Mutating a minibinder against a Hymenobacter DUF2007 protein

The starting design was a 94-residue helical minibinder, and its target was a DUF2007 domain-containing protein from Hymenobacter, possibly a single domain of it. Every structure and binding outcome described here came from computational prediction, not from measurement.

Target sequence: MHNDPTANNTQLVRHELQFASEANNEQLVAARELLTEHGFVVDTLAANEAVVTSAHGTDPDWQLIKEAFQQLNWPITHVTTAE

Starting design: SPKRRALREAERLLREVERAARERGAEAARELSKEFFRVVRELISATGDKELRRVYVINSVAVIMARVAGAENLAEIIAKALRAIISQIKSMPN

The two are predicted to dock like this:
């Protein structure tokens, strides 16, 4: 597959976030706000799963996002990125 | 300078939040919480400081959780977050 970094900035990158615990409703609302404020579009958000997209070339800071979810008491165990 | 602009914006917002805490309580603070995210995201983008971004992320979780829970002390929580950010900005190299 040809990597085209100039293929318009609307190319989206999909990320699946995995968790060891289930979120309660307040954590789900807070997680959506947190992800939105950090530049993601939230595709799926459920008690044990999150799927988000980001614009190509934005290169999310997953260390920092994981720290934020730790503070939310809903730690991310793994991130799978598909392009 | 981007640092001086960042400091002025953060201090302006802090004054508004402190006034809301004294006069108007949680309702006014909800509106100011939207300003908090916009102002700080723009300031982080303008400065690029990694530690400022970390301080923002940690404190933004507290603000978000308080807003979601309808906390009566939301204005105080926003003010605490802004003071942490201002302290970080002042510690940045010129």

The binder met the target mainly through its own helix 3. Early in that helix, Arg53 lay against target Leu64, Arg54 formed a salt bridge with target Glu67, Tyr56 touched target His38, and Val57 contacted target His38 and Leu64. Further along, Val61 sat among target Leu34, Ala68, Gln71 and Leu72, while Ile64 rested on target Ala30, Glu33 and Leu34. Binder Met65 met target Leu72, Arg67 paired with target Glu33, and Val68 covered target Glu26, Val29 and Ala30. From binder helix 2, Phe37 leaned on target Glu37. All mutations below were in the binder, each made on the best design so far and compared with it.

Round 1. Asn94Asp was predicted to leave binding about the same and was not kept. This loop residue ended the binder chain, and neither the amide nor the negatively charged carboxylate made lasting contact with the target.

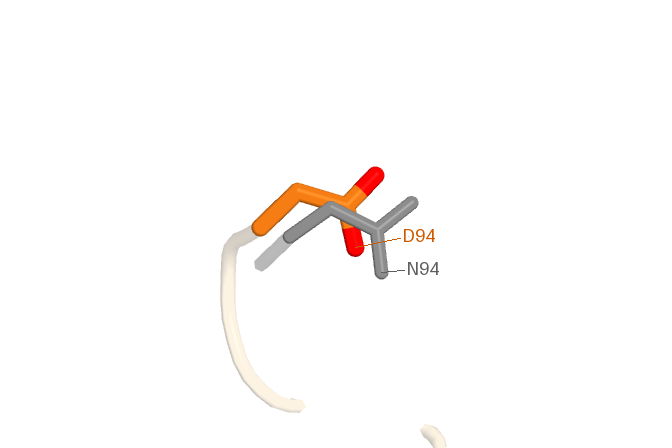
Asn94Asp, with the old side chain gray and the new one orange; target residues, blue in close-ups, were too distant to draw. Here and below, any dashes link polar atoms that lie close in one sampled model; a bond that most other predictions lack is treated as absent in the text.

Round 2. Val61Ile, in helix 3, was expected to hurt binding. Valine had touched target Leu34, Ala68, Gln71 and Leu72, whereas isoleucine retained only Leu34, and binder Val57 also lost target His38. The site was probably snug enough that an extra methylene group disturbed the neighbouring packing. Valine stayed.

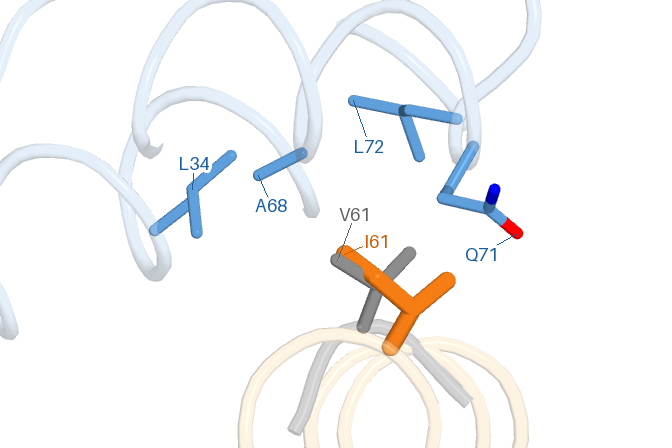
Val61Ile with target Leu34, Ala68, Gln71 and Leu72.

Round 3. With Val68Phe, the design was predicted to bind far worse. Valine had lain against target Glu26, Val29 and Ala30, but the mutant could not be placed reliably on the target. An aromatic ring may have been too bulky where the helices approached closely, and the mutation was dropped.

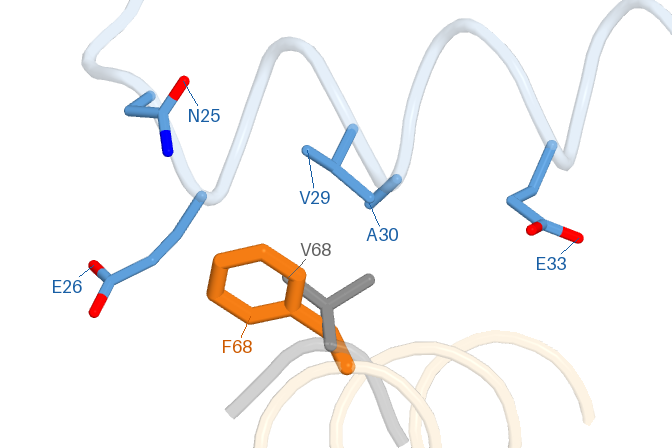
Val68Phe with target Asn25, Glu26, Val29, Ala30 and Glu33.

Round 4. Arg53Val, early in helix 3, was predicted to bind worse and was discarded. Arginine had rested against target Leu64, which valine only grazed. Arginine carries a long hydrocarbon stem beneath its charge, and the shorter side chain may have lacked that reach.

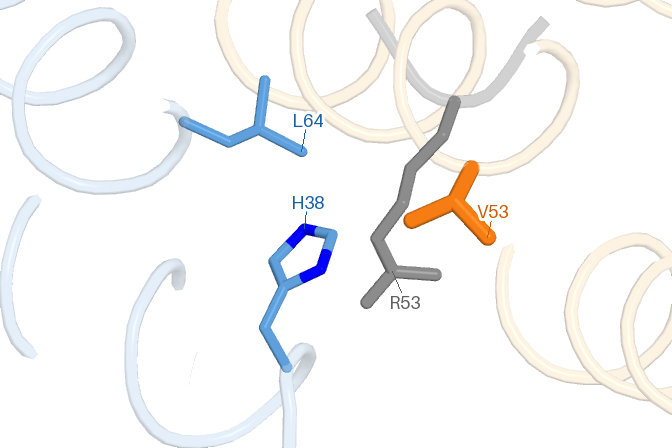
Arg53Val beside target His38 and Leu64.

Round 5. Arg53Leu was expected to hurt. Leucine preserved the contact with target Leu64, yet binder Val57 lost target His38 and binder Val68 lost target Ala30. Touching Leu64 was apparently not enough, and arginine's length or charge may have helped to seat the whole helix. Arginine was retained.

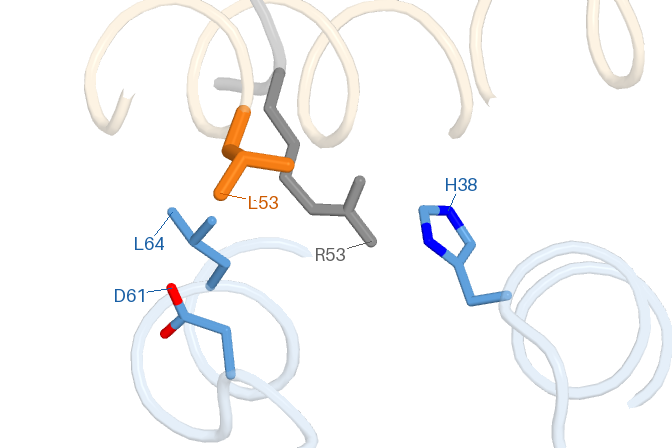
Arg53Leu beside target His38, Asp61 and Leu64.

Round 6. The Arg53Pro design was predicted to bind worse and was set aside. Proline made only glancing contact with target Leu64. Like valine and leucine, it lacked arginine's length and charge, and with no backbone NH to donate it may also have unsettled the helix.

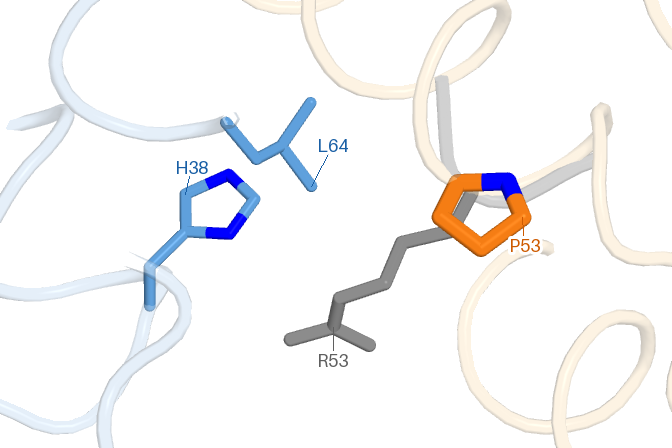
Arg53Pro beside target His38 and Leu64.

Round 7. Tyr56Arg, in helix 3, was expected to hurt binding. Tyrosine had lain against target His38; arginine instead formed a salt bridge with target Glu37 and a hydrogen bond to its backbone. Such polar bonds compete with water and restrain a flexible side chain, so they may not have repaid the loss of the ring. Tyrosine stayed.

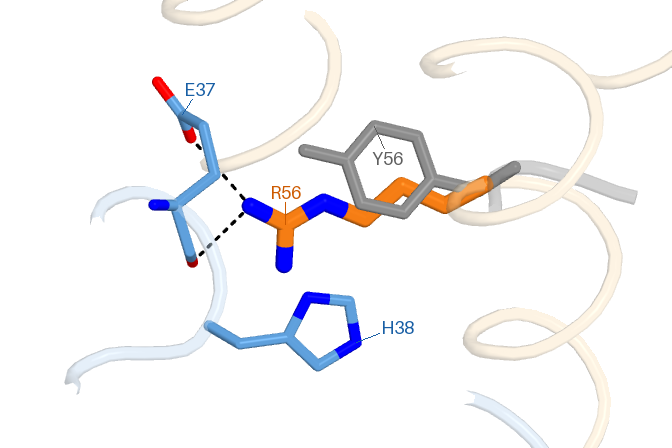
Tyr56Arg near target Glu37 and His38.

Round 8. Val68Ala was predicted to bind worse and was not adopted. Alanine still reached target Val29 but gave up target Glu26 and Ala30. Together with the phenylalanine result, this suggested a preferred size, with a methyl group too small to cover the patch.

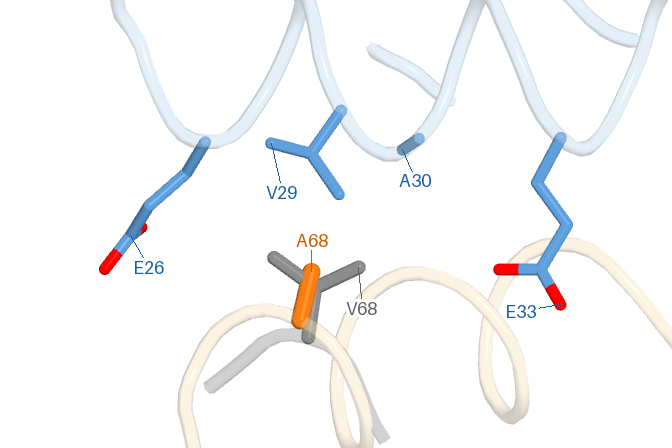
Val68Ala with target Glu26, Val29, Ala30 and Glu33.

Round 9. Phe37Met/Arg67His was expected to hurt greatly. The pair removed both the helix 2 ring that touched target Glu37 and the helix 3 arginine that bridged to target Glu33. No dependable model of the complex emerged, and the damage could not be assigned to either mutation alone. Neither was kept.

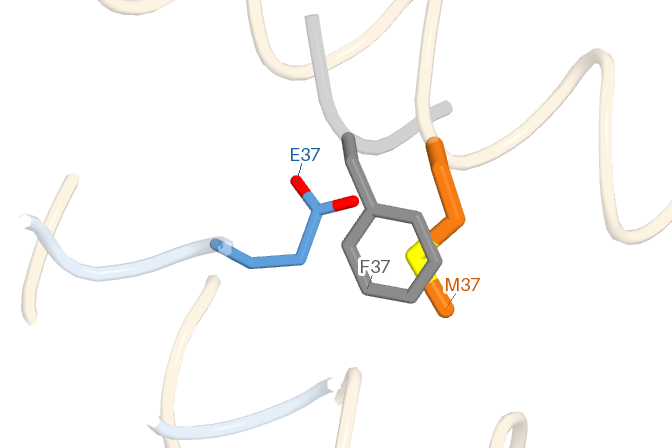
Phe37Met next to target Glu37.

Round 10. Ile64Phe, in helix 3, gave a design predicted to bind far worse. Isoleucine had fitted against target Ala30, Glu33 and Leu34, while the mutant's position on the target was uncertain. Both side chains are hydrophobic, so the size and flat shape of the ring were the likelier problem. Isoleucine remained.

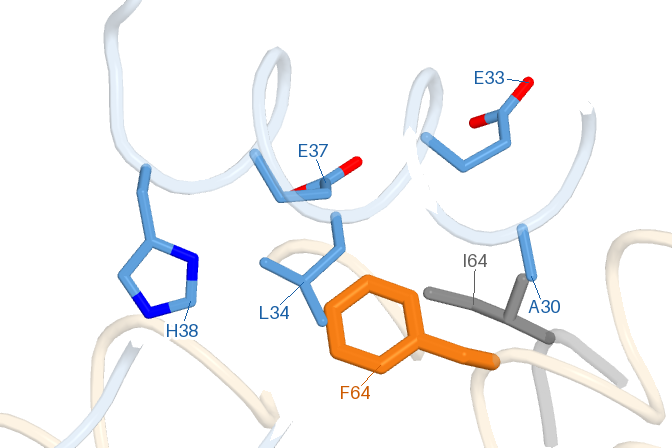
Ile64Phe with target Ala30, Glu33, Leu34, Glu37 and His38.

Round 11. Val57Thr, in helix 3, was expected to make little difference. Threonine, close to valine in shape, preserved the contacts with target His38 and Leu64 and added a hydrogen bond to that histidine. The bond perhaps only offset the cost of taking a hydroxyl out of water. The best design so far was unchanged.

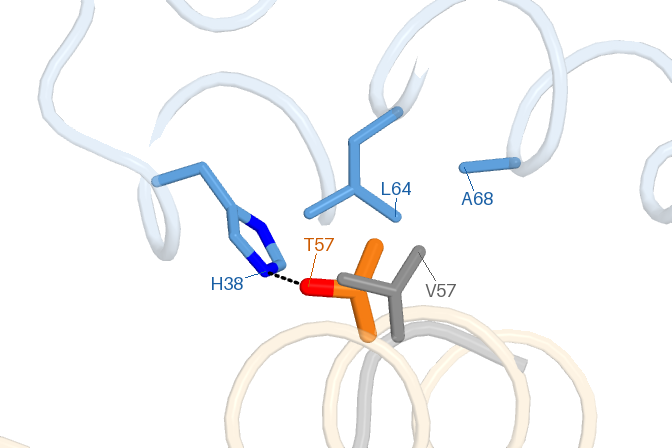
Val57Thr among target His38, Leu64 and Ala68.

Round 12. Ser45Lys/Val57Met was predicted to bind better and became the best design so far. Methionine kept valine's contacts with target His38 and Leu64 and extended to target Leu34 and Ala68, as a long, flexible nonpolar chain can. At binder position 45, in helix 2, neither serine nor lysine engaged the target consistently. The wider packing was a plausible cause, but the two mutations were not tested separately.

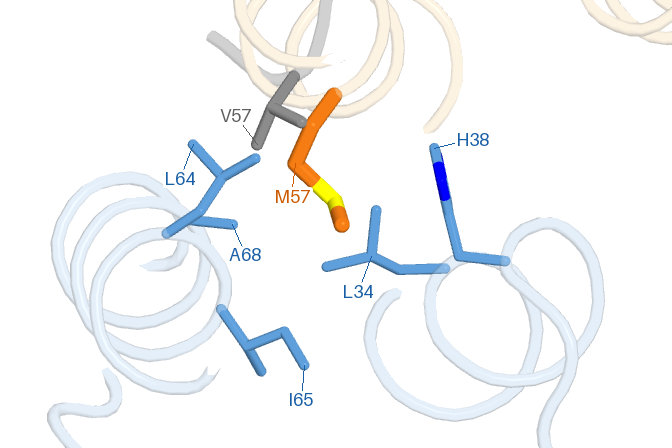
Val57Met among target Leu34, His38, Leu64, Ile65 and Ala68.

Round 13. Ile64Tyr was expected to hurt severely and was rejected. In place of isoleucine's fit against target Ala30, Glu33 and Leu34, there was no trustworthy arrangement of the two proteins. As with phenylalanine, the likely reading was that this spot had too little room for a ring.

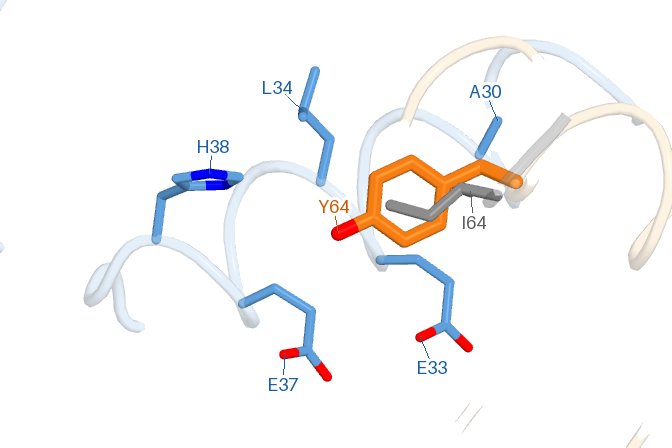
Ile64Tyr with target Ala30, Glu33, Leu34, Glu37 and His38.

Round 14. With Val68Tyr, binding was predicted to be far worse. Tyrosine touched target Val29 but lost target Glu26 and Ala30, so the larger residue covered less of the patch. Both rings had now fared worse than alanine had, suggesting that excess bulk cost more here than a gap. Valine stayed.

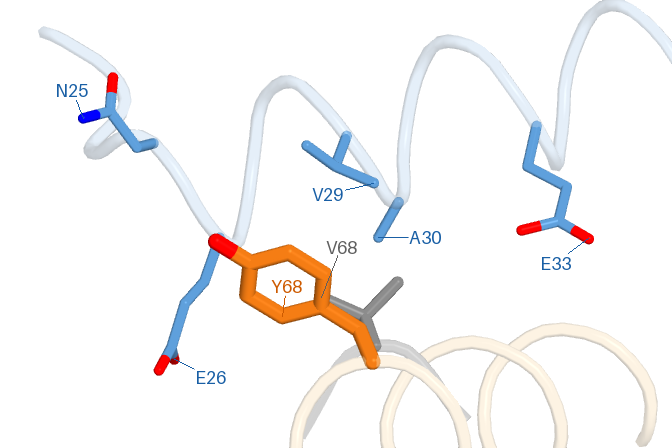
Val68Tyr with target Asn25, Glu26, Val29, Ala30 and Glu33.

Round 15. Met57Ala was expected to help and was carried forward. The binder shifted on the target, and alanine met target Glu67 where methionine had contacted target Leu34, His38, Leu64 and Ala68. In binder helix 2, Arg41 gained contact with target His38 and a hydrogen bond to the backbone of target Glu37, and Ile44 reached target Leu64. Meanwhile, binder Arg54 and Ile58 left target Leu64, and binder Met65 left target Leu72. Methionine may have suited the earlier arrangement, while alanine allowed a different one that used more of helix 2.

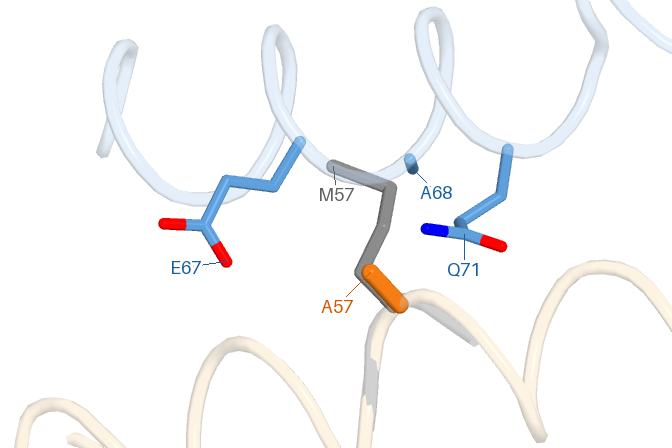
Met57Ala, with the old binder laid onto the new pose, near target Glu67, Ala68 and Gln71.

Round 16. Arg30Tyr, in helix 2, was predicted to bind better and joined the best design so far. Arginine had found no consistent partner, whereas tyrosine lay against target Glu33 and hydrogen-bonded to target Glu33 and Glu37. Binder Lys34 gained a salt bridge with target Glu33 and contact with target Glu37, and binder Arg41 reached target Leu64. In exchange, binder Phe37 lost target Glu37, Arg53 its salt bridge with target Asp61, and Tyr56 its hydrogen bond to target His38. A rigid ring bearing a hydroxyl seemed to suit this acidic patch better than a mobile charge at this position.

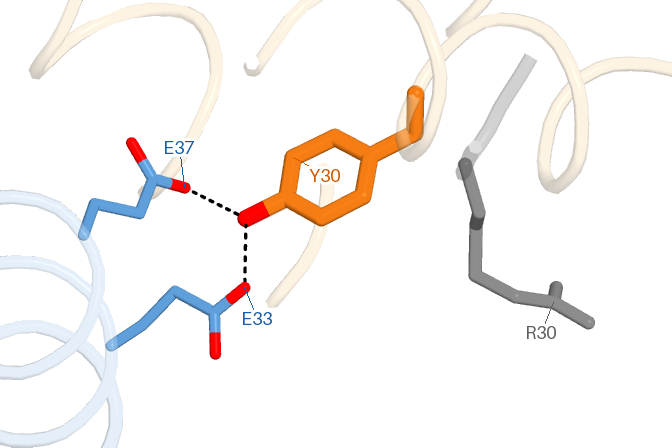
Arg30Tyr facing target Glu33 and Glu37.

Round 17. Glu72Lys/Gln88Phe left predicted binding essentially level and was not kept. Neither binder site, 72 in a loop or 88 in helix 4, held on to the target before or after. Binder Lys45 lost a hydrogen bond it had by then acquired to the backbone of target Asp59, at no evident cost.

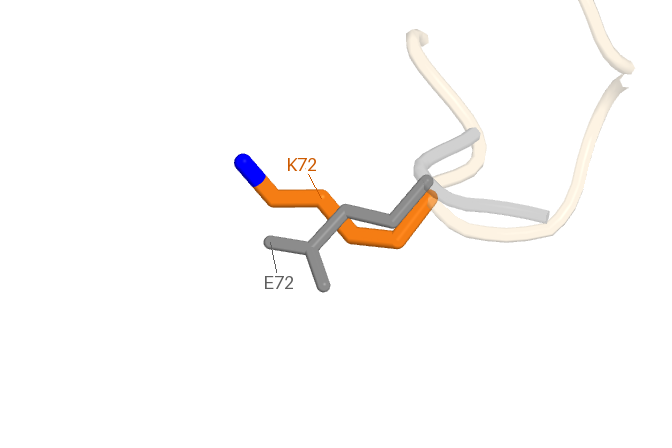
Glu72Lys, with no target residue near enough to draw.

Round 18. Lys34Tyr/Val61Ala was expected to hurt and was discarded. In helix 2, tyrosine kept contact with target Glu37 but replaced lysine's salt bridge to target Glu33 with a hydrogen bond. In helix 3, alanine retained target Gln71 but lost target Ala68 and Leu72. Binder Phe37 regained target Glu37, while Tyr30 lost its packing against target Glu33 and its bond to target Glu37, and Lys45 its bond to target Asp59. The missing charge, the thinner packing or both could have been responsible.

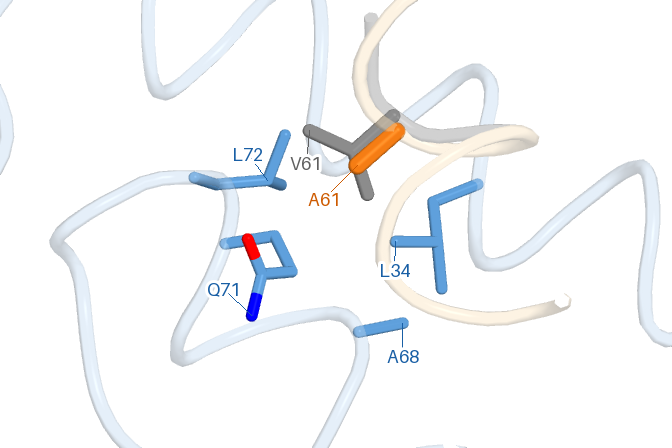
Val61Ala with target Leu34, Ala68, Gln71 and Leu72.

Round 19. Arg54Ile, in helix 3, was predicted to bind about equally well and was not adopted. Arginine's original salt bridge with target Glu67 had dwindled to a marginal touch, and isoleucine's contact was similarly faint, so there was probably little to lose. Binder Arg53 also came away from target Glu67 without apparent penalty.

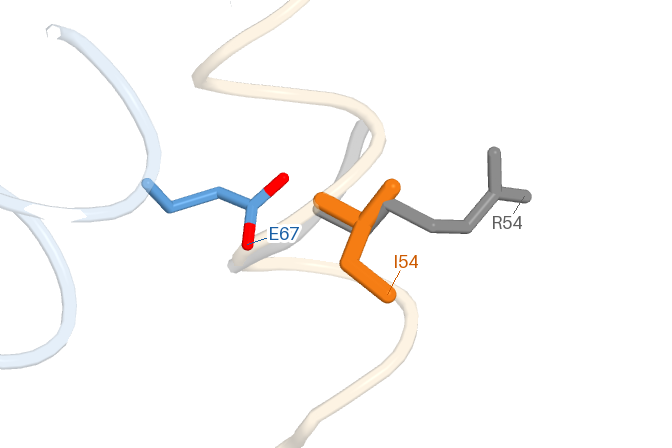
Arg54Ile next to target Glu67.

The best design overall came from round 16 and carried Arg30Tyr/Ser45Lys/Val57Ala relative to the start. It was predicted to bind far better than the starting design, and its interface was modelled with confidence.

Final design: SPKRRALREAERLLREVERAARERGAEAAYELSKEFFRVVRELIKATGDKELRRVYAINSVAVIMARVAGAENLAEIIAKALRAIISQIKSMPN

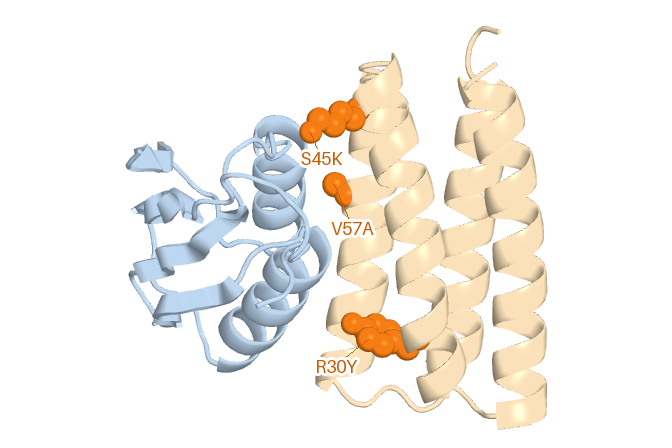
The final complex, with the target pale blue, the binder pale orange and the side chains that differ from the start as orange spheres.

For this target, the predictions favored compact aliphatic side chains along binder helix 3: Val61 against target Ala68, Gln71 and Leu72, Ile64 against target Ala30, Glu33 and Leu34, and Val68 against target Glu26, Val29 and Ala30. At binder position 57 they favored a small alanine, which finally lay against target Glu67 and Ala68. Around these, the long Arg53 reached target Gln63, Leu64 and Glu67, the aromatic Tyr56 met target Leu64, and Ile58 and Met65 touched target Gln71 and Leu72, respectively.

They also favored an engaged helix 2 offering hydrogen-bond donors and positive charge. Binder Tyr30 and Lys34 faced target Glu33 and Glu37, Arg41 and Lys45 bonded to the target backbone at Glu37 and Asp59, and Ile44 added nonpolar contact with target Leu64. Of these binder residues, only Tyr30 was tested through a single mutation.

The predictions argued most strongly against aromatic rings at binder positions 64 and 68 and against the Phe37Met/Arg67His pair. They also disfavored alanine at 68, isoleucine at 61, arginine at 56 and shorter uncharged residues at 53, all tested before the binder shifted, as well as the Lys34Tyr/Val61Ala pair. An added hydrogen bond or salt bridge did not by itself ensure better predicted binding; the gains came with broader packing or a more involved helix 2.